Substitutions in a nanobody against a Parcubacteria PPC domain protein

The surface this nanobody covers is made mostly of beta strands and neighbouring loops, with exposed hydrophobic side chains scattered among charged ones. It belongs to a PPC domain-containing protein from the Parcubacteria group. Both the structures and the effects on binding described here are computed, with no experiment behind them.

Target sequence: MQVIASHGNQFVFNLARGEELFETLLSWCKENNIAGATLTGLGAADELELAYYHLPTQTYERHQINEEVEILSLNGNLGTLKGEKMLHIHGVFGKRDLSTFGGHLFRLRVSGACEIHLTVLPAPLNRSFDEKTGLNLLCRM

Starting nanobody: DVQLQASGGGSVQAGGSLRLSCVASQNISYFVALGWYRQVPGSQRERVALIYGDNTVYAGSVEGRFTISRDNAKNSIYLQMNNLKPEDSAVYYCRAQYIDEYWGQGTQVTVSS

Numbering runs sequentially along each chain, without an antibody scheme. In the starting model, the nanobody's Val32, Ala33, Leu50, Tyr52 and Gln97 gather around the target's Phe129, while its CDR3 loop reaches the target's Leu81, Lys82, Met86 and Arg62. Framework residues take part too, including Arg47, which forms a salt bridge with the target's Glu131. Every substitution below is in the nanobody, and each step starts from the best design so far.

The first step is A33N, and the variant seems, by prediction, to bind far less strongly than the starting design. Ala33 in CDR1 rests its methyl group against the target's Phe129. With asparagine there, the complex can no longer be modelled reliably. A larger, polar side chain is probably hard to fit beside that ring, so alanine stays.

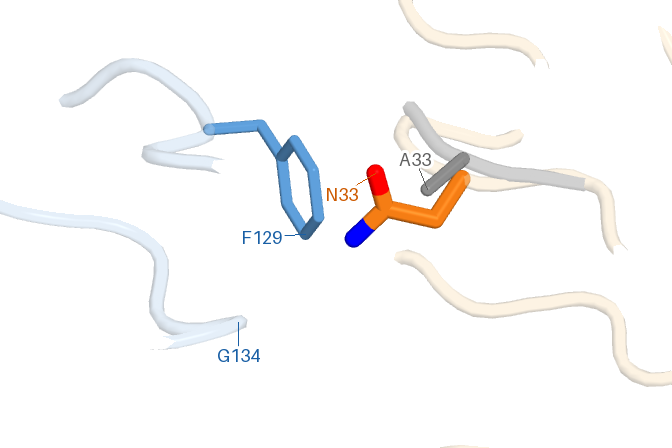
A33N laid onto the earlier pose near the target's Phe129 and Gly134, with the old side chain in gray, the new one in orange and target residues in blue. Throughout, dashed lines are the polar contacts of just the one model drawn; a bond that most other predictions lack is treated as absent in the text.

V57Y is worth a look, because it is predicted to impair binding severely. Val57 in CDR2 lies against the target's Glu131, and the tyrosine variant has no dependable placement on the target. There are no new contacts to inspect, but an aromatic ring may be an awkward replacement for compact valine.

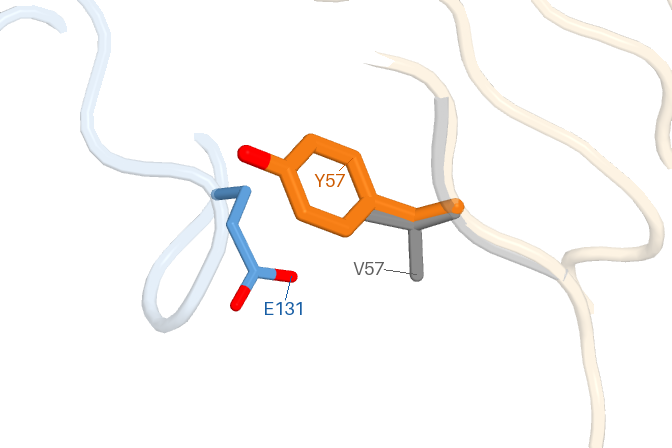
V57Y laid onto the earlier pose beside the target's Glu131.

Following Y52H, the nanobody is expected to bind much more weakly. Tyr52, also in CDR2, touches both Phe129 and Glu131 on the target. Histidine leaves the binding orientation uncertain, which suggests that a smaller, more polar ring cannot cover those two neighbours as tyrosine does.

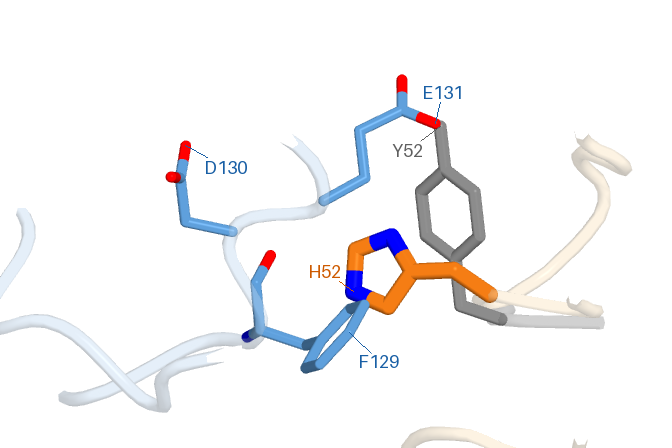
Y52H with the target's Phe129, Asp130 and Glu131.

The variant combining A33P and E101D is predicted to lose a great deal of affinity. Ala33 contacts the target's Phe129, Glu101 in CDR3 makes a salt bridge with the target's Arg62, and the variant yields no trustworthy complex. Proline constrains the backbone and aspartate shortens the acid's reach, but this step cannot separate the two effects.

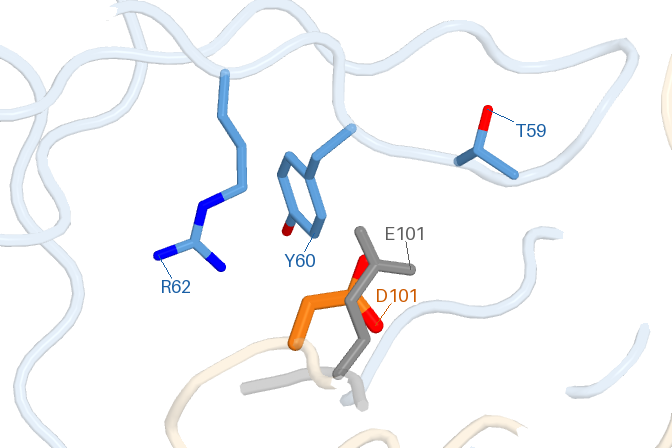
E101D with the target's Thr59, Tyr60 and Arg62.

Against the best design so far, Y98F comes out better in predicted binding. Tyr98 in CDR3 leans on the target's Leu81, Lys82 and Glu84 and donates a hydrogen bond to the Leu81 backbone. Phenylalanine loses that bond but keeps the packing, along with a hydrogen bond from its own backbone to the target's Asn136. The hydroxyl may not have repaid the cost of shedding its water. Y98F is carried forward.

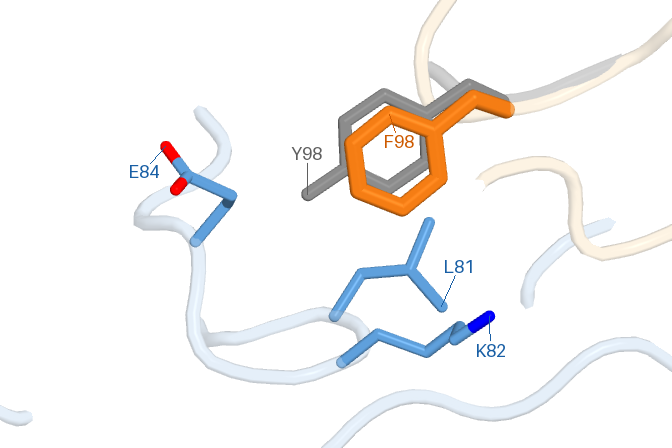
Y98F with the target's Leu81, Lys82 and Glu84.

Bearing A33I and F98Y, the nanobody is predicted to bind far less strongly. The contacts of Ala33 with the target's Phe129, and of Phe98 around its Leu81, give way to an unresolved pose. Since F98Y restores the original residue, this is simply the starting design plus A33I. That points to isoleucine, hydrophobic though it is, being too bulky.

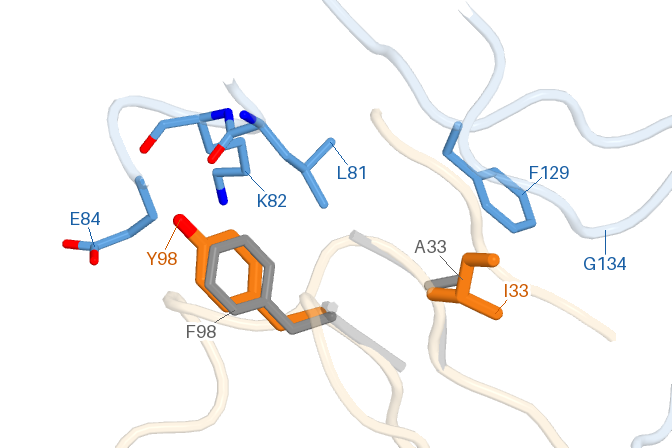
F98Y and A33I laid onto the earlier pose, with the target's Leu81, Lys82, Glu84, Phe129 and Gly134.

With A33I and I99A together, the variant seems to bind much less strongly in the model than the best design so far. Again no convincing complex emerges. Alanine would offer less surface to the target's Met86, which Ile99 in CDR3 touches. However, isoleucine beside the target's Phe129 is already suspect, so we learn little about I99A itself.

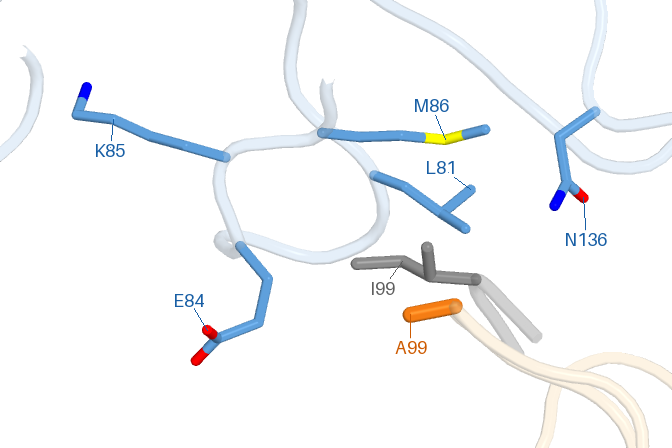
I99A laid onto the earlier pose, with the target's Leu81, Met86 and Asn136.

S29D deserves a look, because it improves predicted binding. Serine and aspartate at this CDR1 position both hydrogen bond to the target's Lys82 through their backbone. What changes is that the nanobody's Phe31 gains its own backbone hydrogen bond to Lys82. Aspartate may favor a loop shape that allows both bonds, or help attract the lysine, although no salt bridge appears. S29D is kept alongside Y98F.

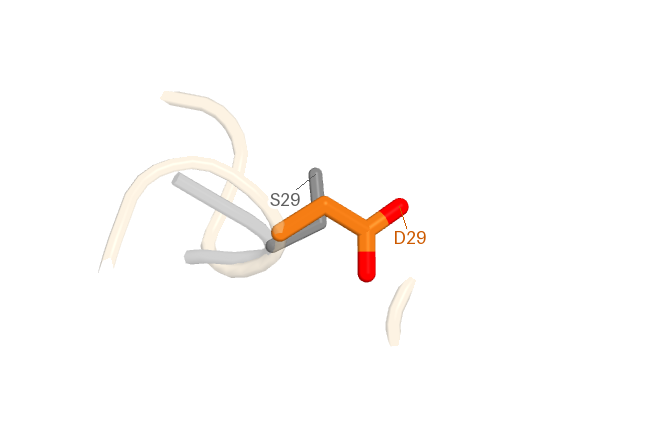
S29D, with no target residue close enough to be drawn.

Following Y52N and I99L, computed binding is far weaker. Asn52 still touches the target's Phe129 but loses the contact Tyr52 had with Glu131. Leu99 keeps the contact with the target's Met86 and adds Leu81. Elsewhere, the nanobody's Arg47 loses its salt bridge to Glu131, and its Asp100 comes away from the target's Phe106. Losses around Glu131 would fit a need for tyrosine at 52, but either substitution could contribute.

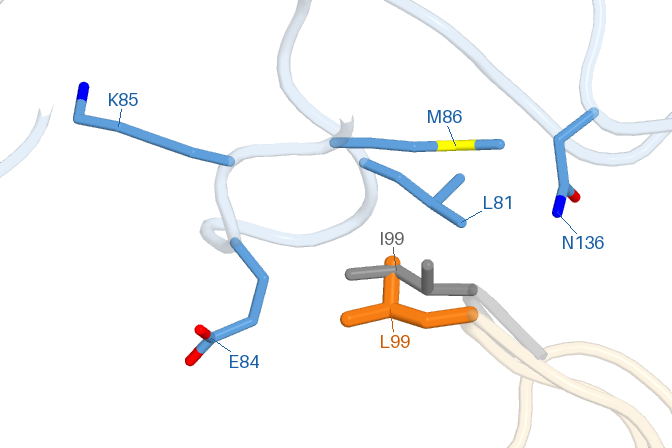
I99L with the target's Leu81, Glu84 and Met86.

The F98I variant is expected to lose much of its affinity. Ile98 retains the backbone hydrogen bond to the target's Asn136, but the ring's packing against Leu81, Lys82 and Glu84 disappears. A new hydrogen bond from the nanobody's Glu101 to the backbone of the target's Tyr60 does not compensate. Hydrophobicity alone appears insufficient here, and the reach and flat face of a ring probably matter.

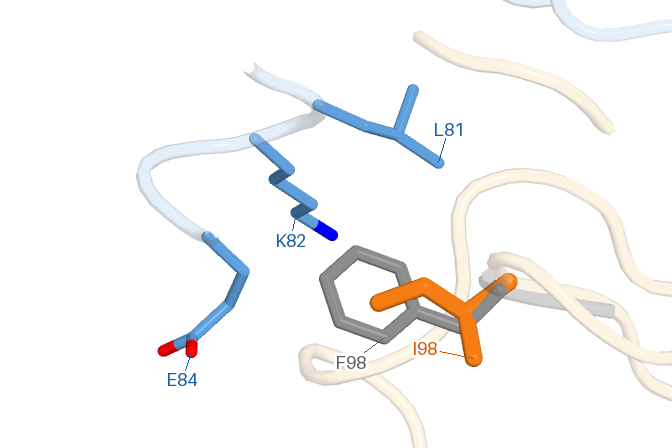
F98I with the target's Leu81, Lys82 and Glu84.

Compared with the best design so far, I28L is about equivalent in predicted binding. Neither isoleucine nor leucine at this CDR1 position makes a lasting contact with the target, so exchanging the two isomers plausibly changes little. Ile28 stays.

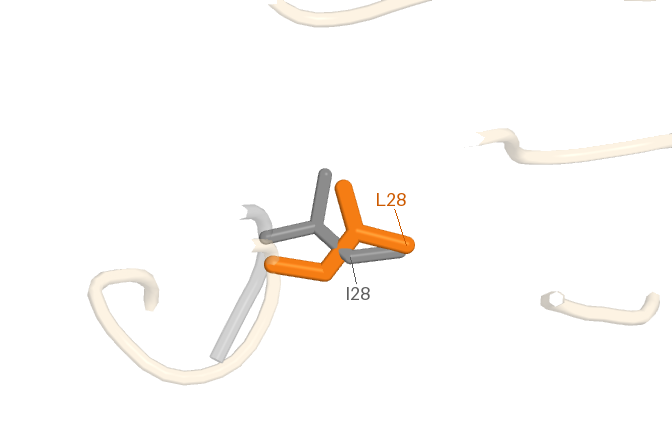
I28L, with no target residue near enough to be shown.

Bearing D100Y, the nanobody is modelled as binding less strongly. Asp100 in CDR3 forms a salt bridge with the target's Arg62 and sits against its Phe106. Tyrosine holds on to neither. The likely lesson is that a short acid suits this spot, and that an aromatic neighbour on the target does not guarantee a place for another ring.

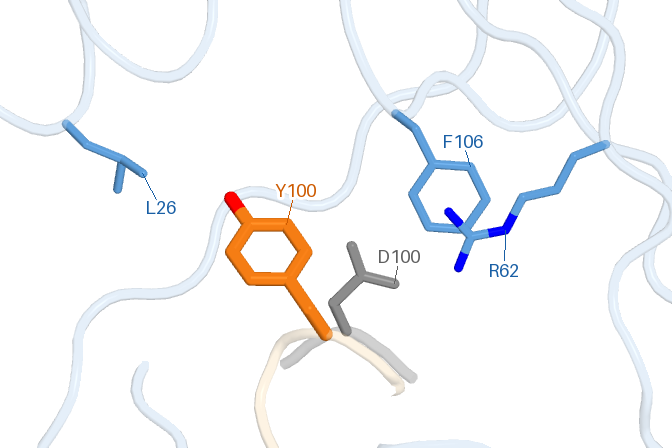
D100Y with the target's Leu26, Arg62 and Phe106.

The E101F variant seems to bind about as strongly as the best design so far, going by the prediction. Glu101 at this stage lies against the target's Tyr60 and Arg62 and forms a salt bridge with the latter. Phenylalanine gives up Arg62 and packs against the target's Tyr53 and Tyr60. Aromatic packing may replace what the charge supplied, or the bridge may be worth little. Glutamate is retained.

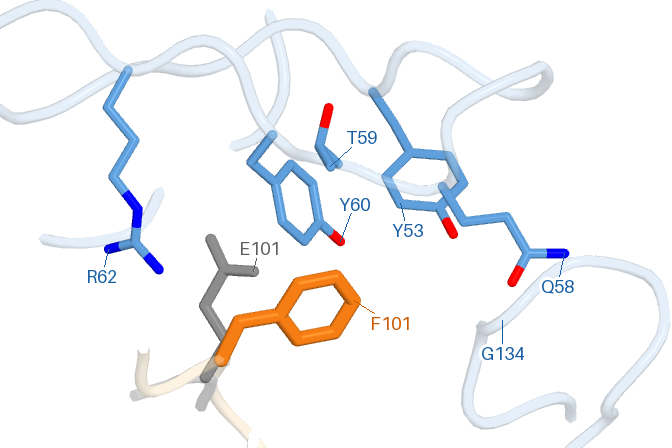
E101F with the target's Tyr53, Tyr60 and Arg62.

A33W is worth examining, because it sharply impairs predicted binding. Replacing the methyl group beside the target's Phe129 with the largest side chain leaves no credible docked arrangement. Every replacement of Ala33 so far has been larger and has had this result, so lack of room is the simplest inference.

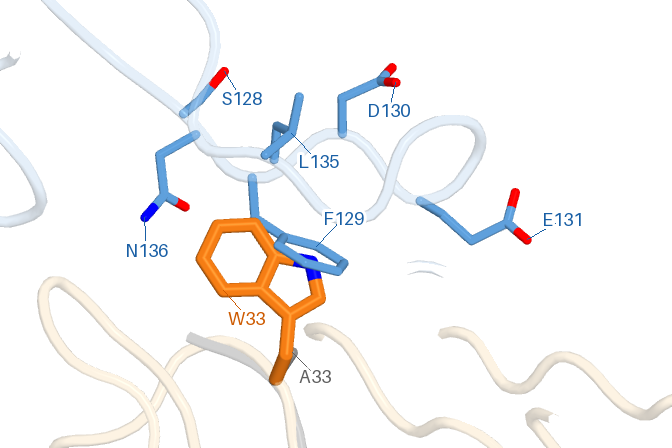
A33W laid onto the earlier pose, with the target's Phe129, Glu131, Leu135 and Asn136.

Following N55K and E101D, the nanobody is expected to bind about as strongly as before. Position 55 in CDR2 has no persistent target contact with either side chain. Asp101 only grazes the target's Tyr60 and Arg62, without glutamate's salt bridge, and Asp100 loses its contact with the target's Phe106. Unless N55K hides a loss, the bridge from 101 looks dispensable, which makes proline the likelier cause in the earlier A33P and E101D pair. Neither substitution is kept at this step.

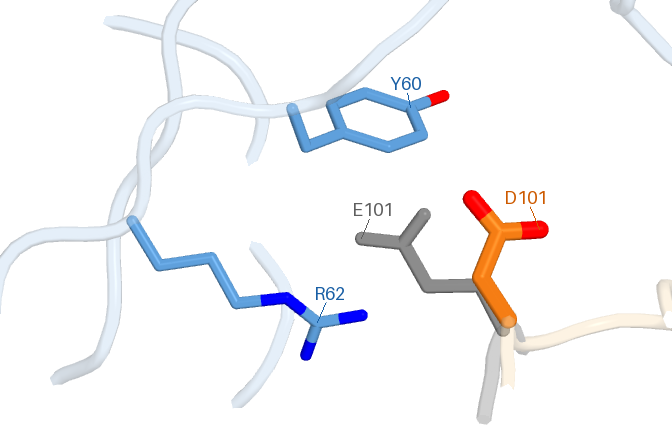
E101D with the target's Tyr60 and Arg62.

The variant with Y30R and N55K is predicted to gain affinity. Arg30 in CDR1 only brushes the target's Lys82, as Tyr30 did, and Lys55, like Asn55, has no regular partner on the target. The contacts do not explain the gain. Both substitutions add positive charge, so longer-range electrostatics might be involved, but neither is tested alone. They go forward together.

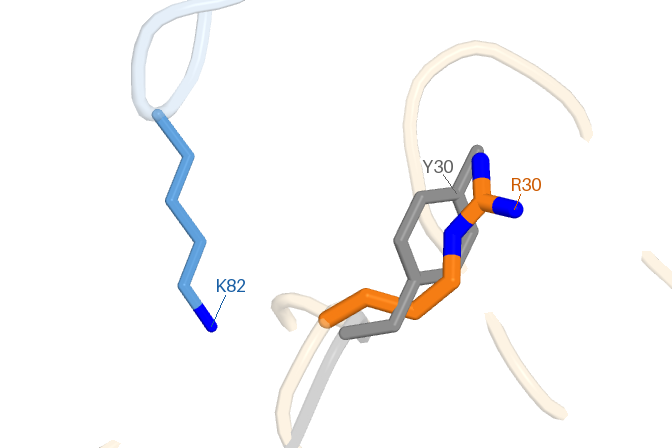
Y30R beside the target's Lys82.

Set against the best design so far, D29S is worse in computed binding. Serine keeps the backbone hydrogen bond from position 29 to the target's Lys82, but the one from Phe31 disappears. This mirrors S29D and supports the idea that aspartate helps indirectly, through how CDR1 meets the lysine. Asp29 stays.

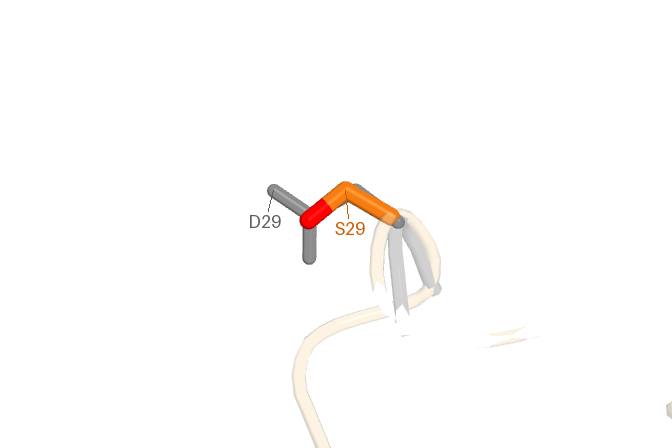
D29S, with no target residue within drawing range.

Bearing V57F, the nanobody is predicted to bind less strongly. Valine sits snugly against the target's Glu131, whereas phenylalanine makes only marginal contact despite its size. The penalty is milder than with tyrosine, but both results suggest that a ring fits this position poorly. Val57 stays.

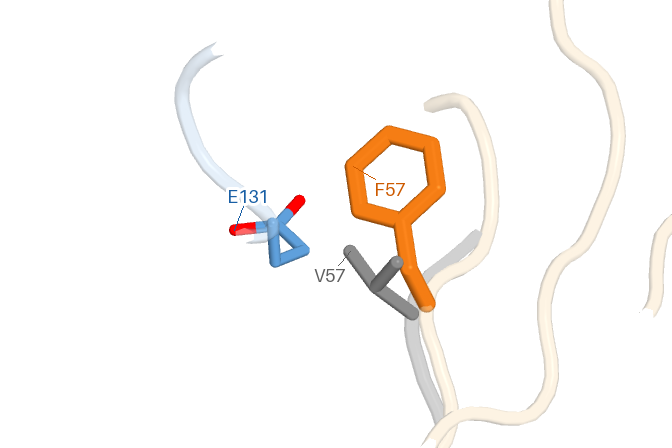
V57F beside the target's Glu131.

The best design overall carries S29D, Y30R, N55K and Y98F. It is predicted to bind far better than the starting nanobody, and its modelled interface is a confident one.

Final nanobody: DVQLQASGGGSVQAGGSLRLSCVASQNIDRFVALGWYRQVPGSQRERVALIYGDKTVYAGSVEGRFTISRDNAKNSIYLQMNNLKPEDSAVYYCRAQFIDEYWGQGTQVTVSS

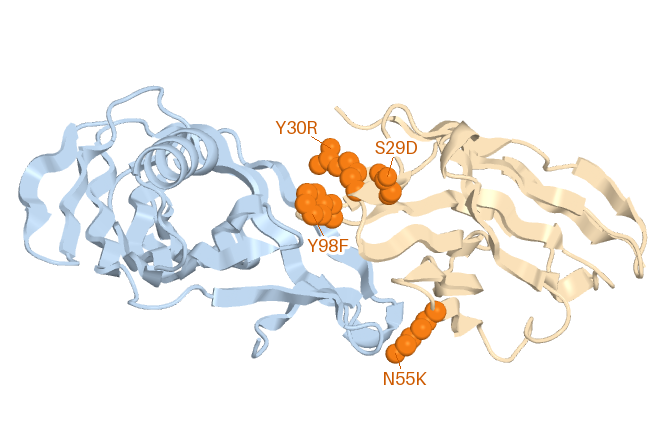
The whole final complex, with the target in pale blue, the nanobody in pale orange and the side chains that differ from the start as orange spheres.

Around the target's Phe129 and Glu131, the predictions favor a close fit from the nanobody, with tiny alanine at 33, tyrosine at 52 and compact valine at 57. Around the target's Leu81 and Lys82, they favor phenylalanine at 98 and aspartate at 29, the latter accompanied by an extra backbone hydrogen bond from CDR1. At the target's Arg62, they favor keeping Asp100, while position 101 is more forgiving. Arg30 and Lys55 are favored as a pair, for reasons that remain unclear.

The nanobody's Val32, Arg47, Leu50, Arg95, Gln97 and Trp103 also contribute modelled contacts but are never varied, and the hydrophobic Ile99, against the target's Met86, is never varied alone. What the predictions advise against is anything larger than alanine at 33, a smaller polar residue at 52, a ring at 57, loss of the ring at 98, and trading the acid at 100 for an aromatic side chain.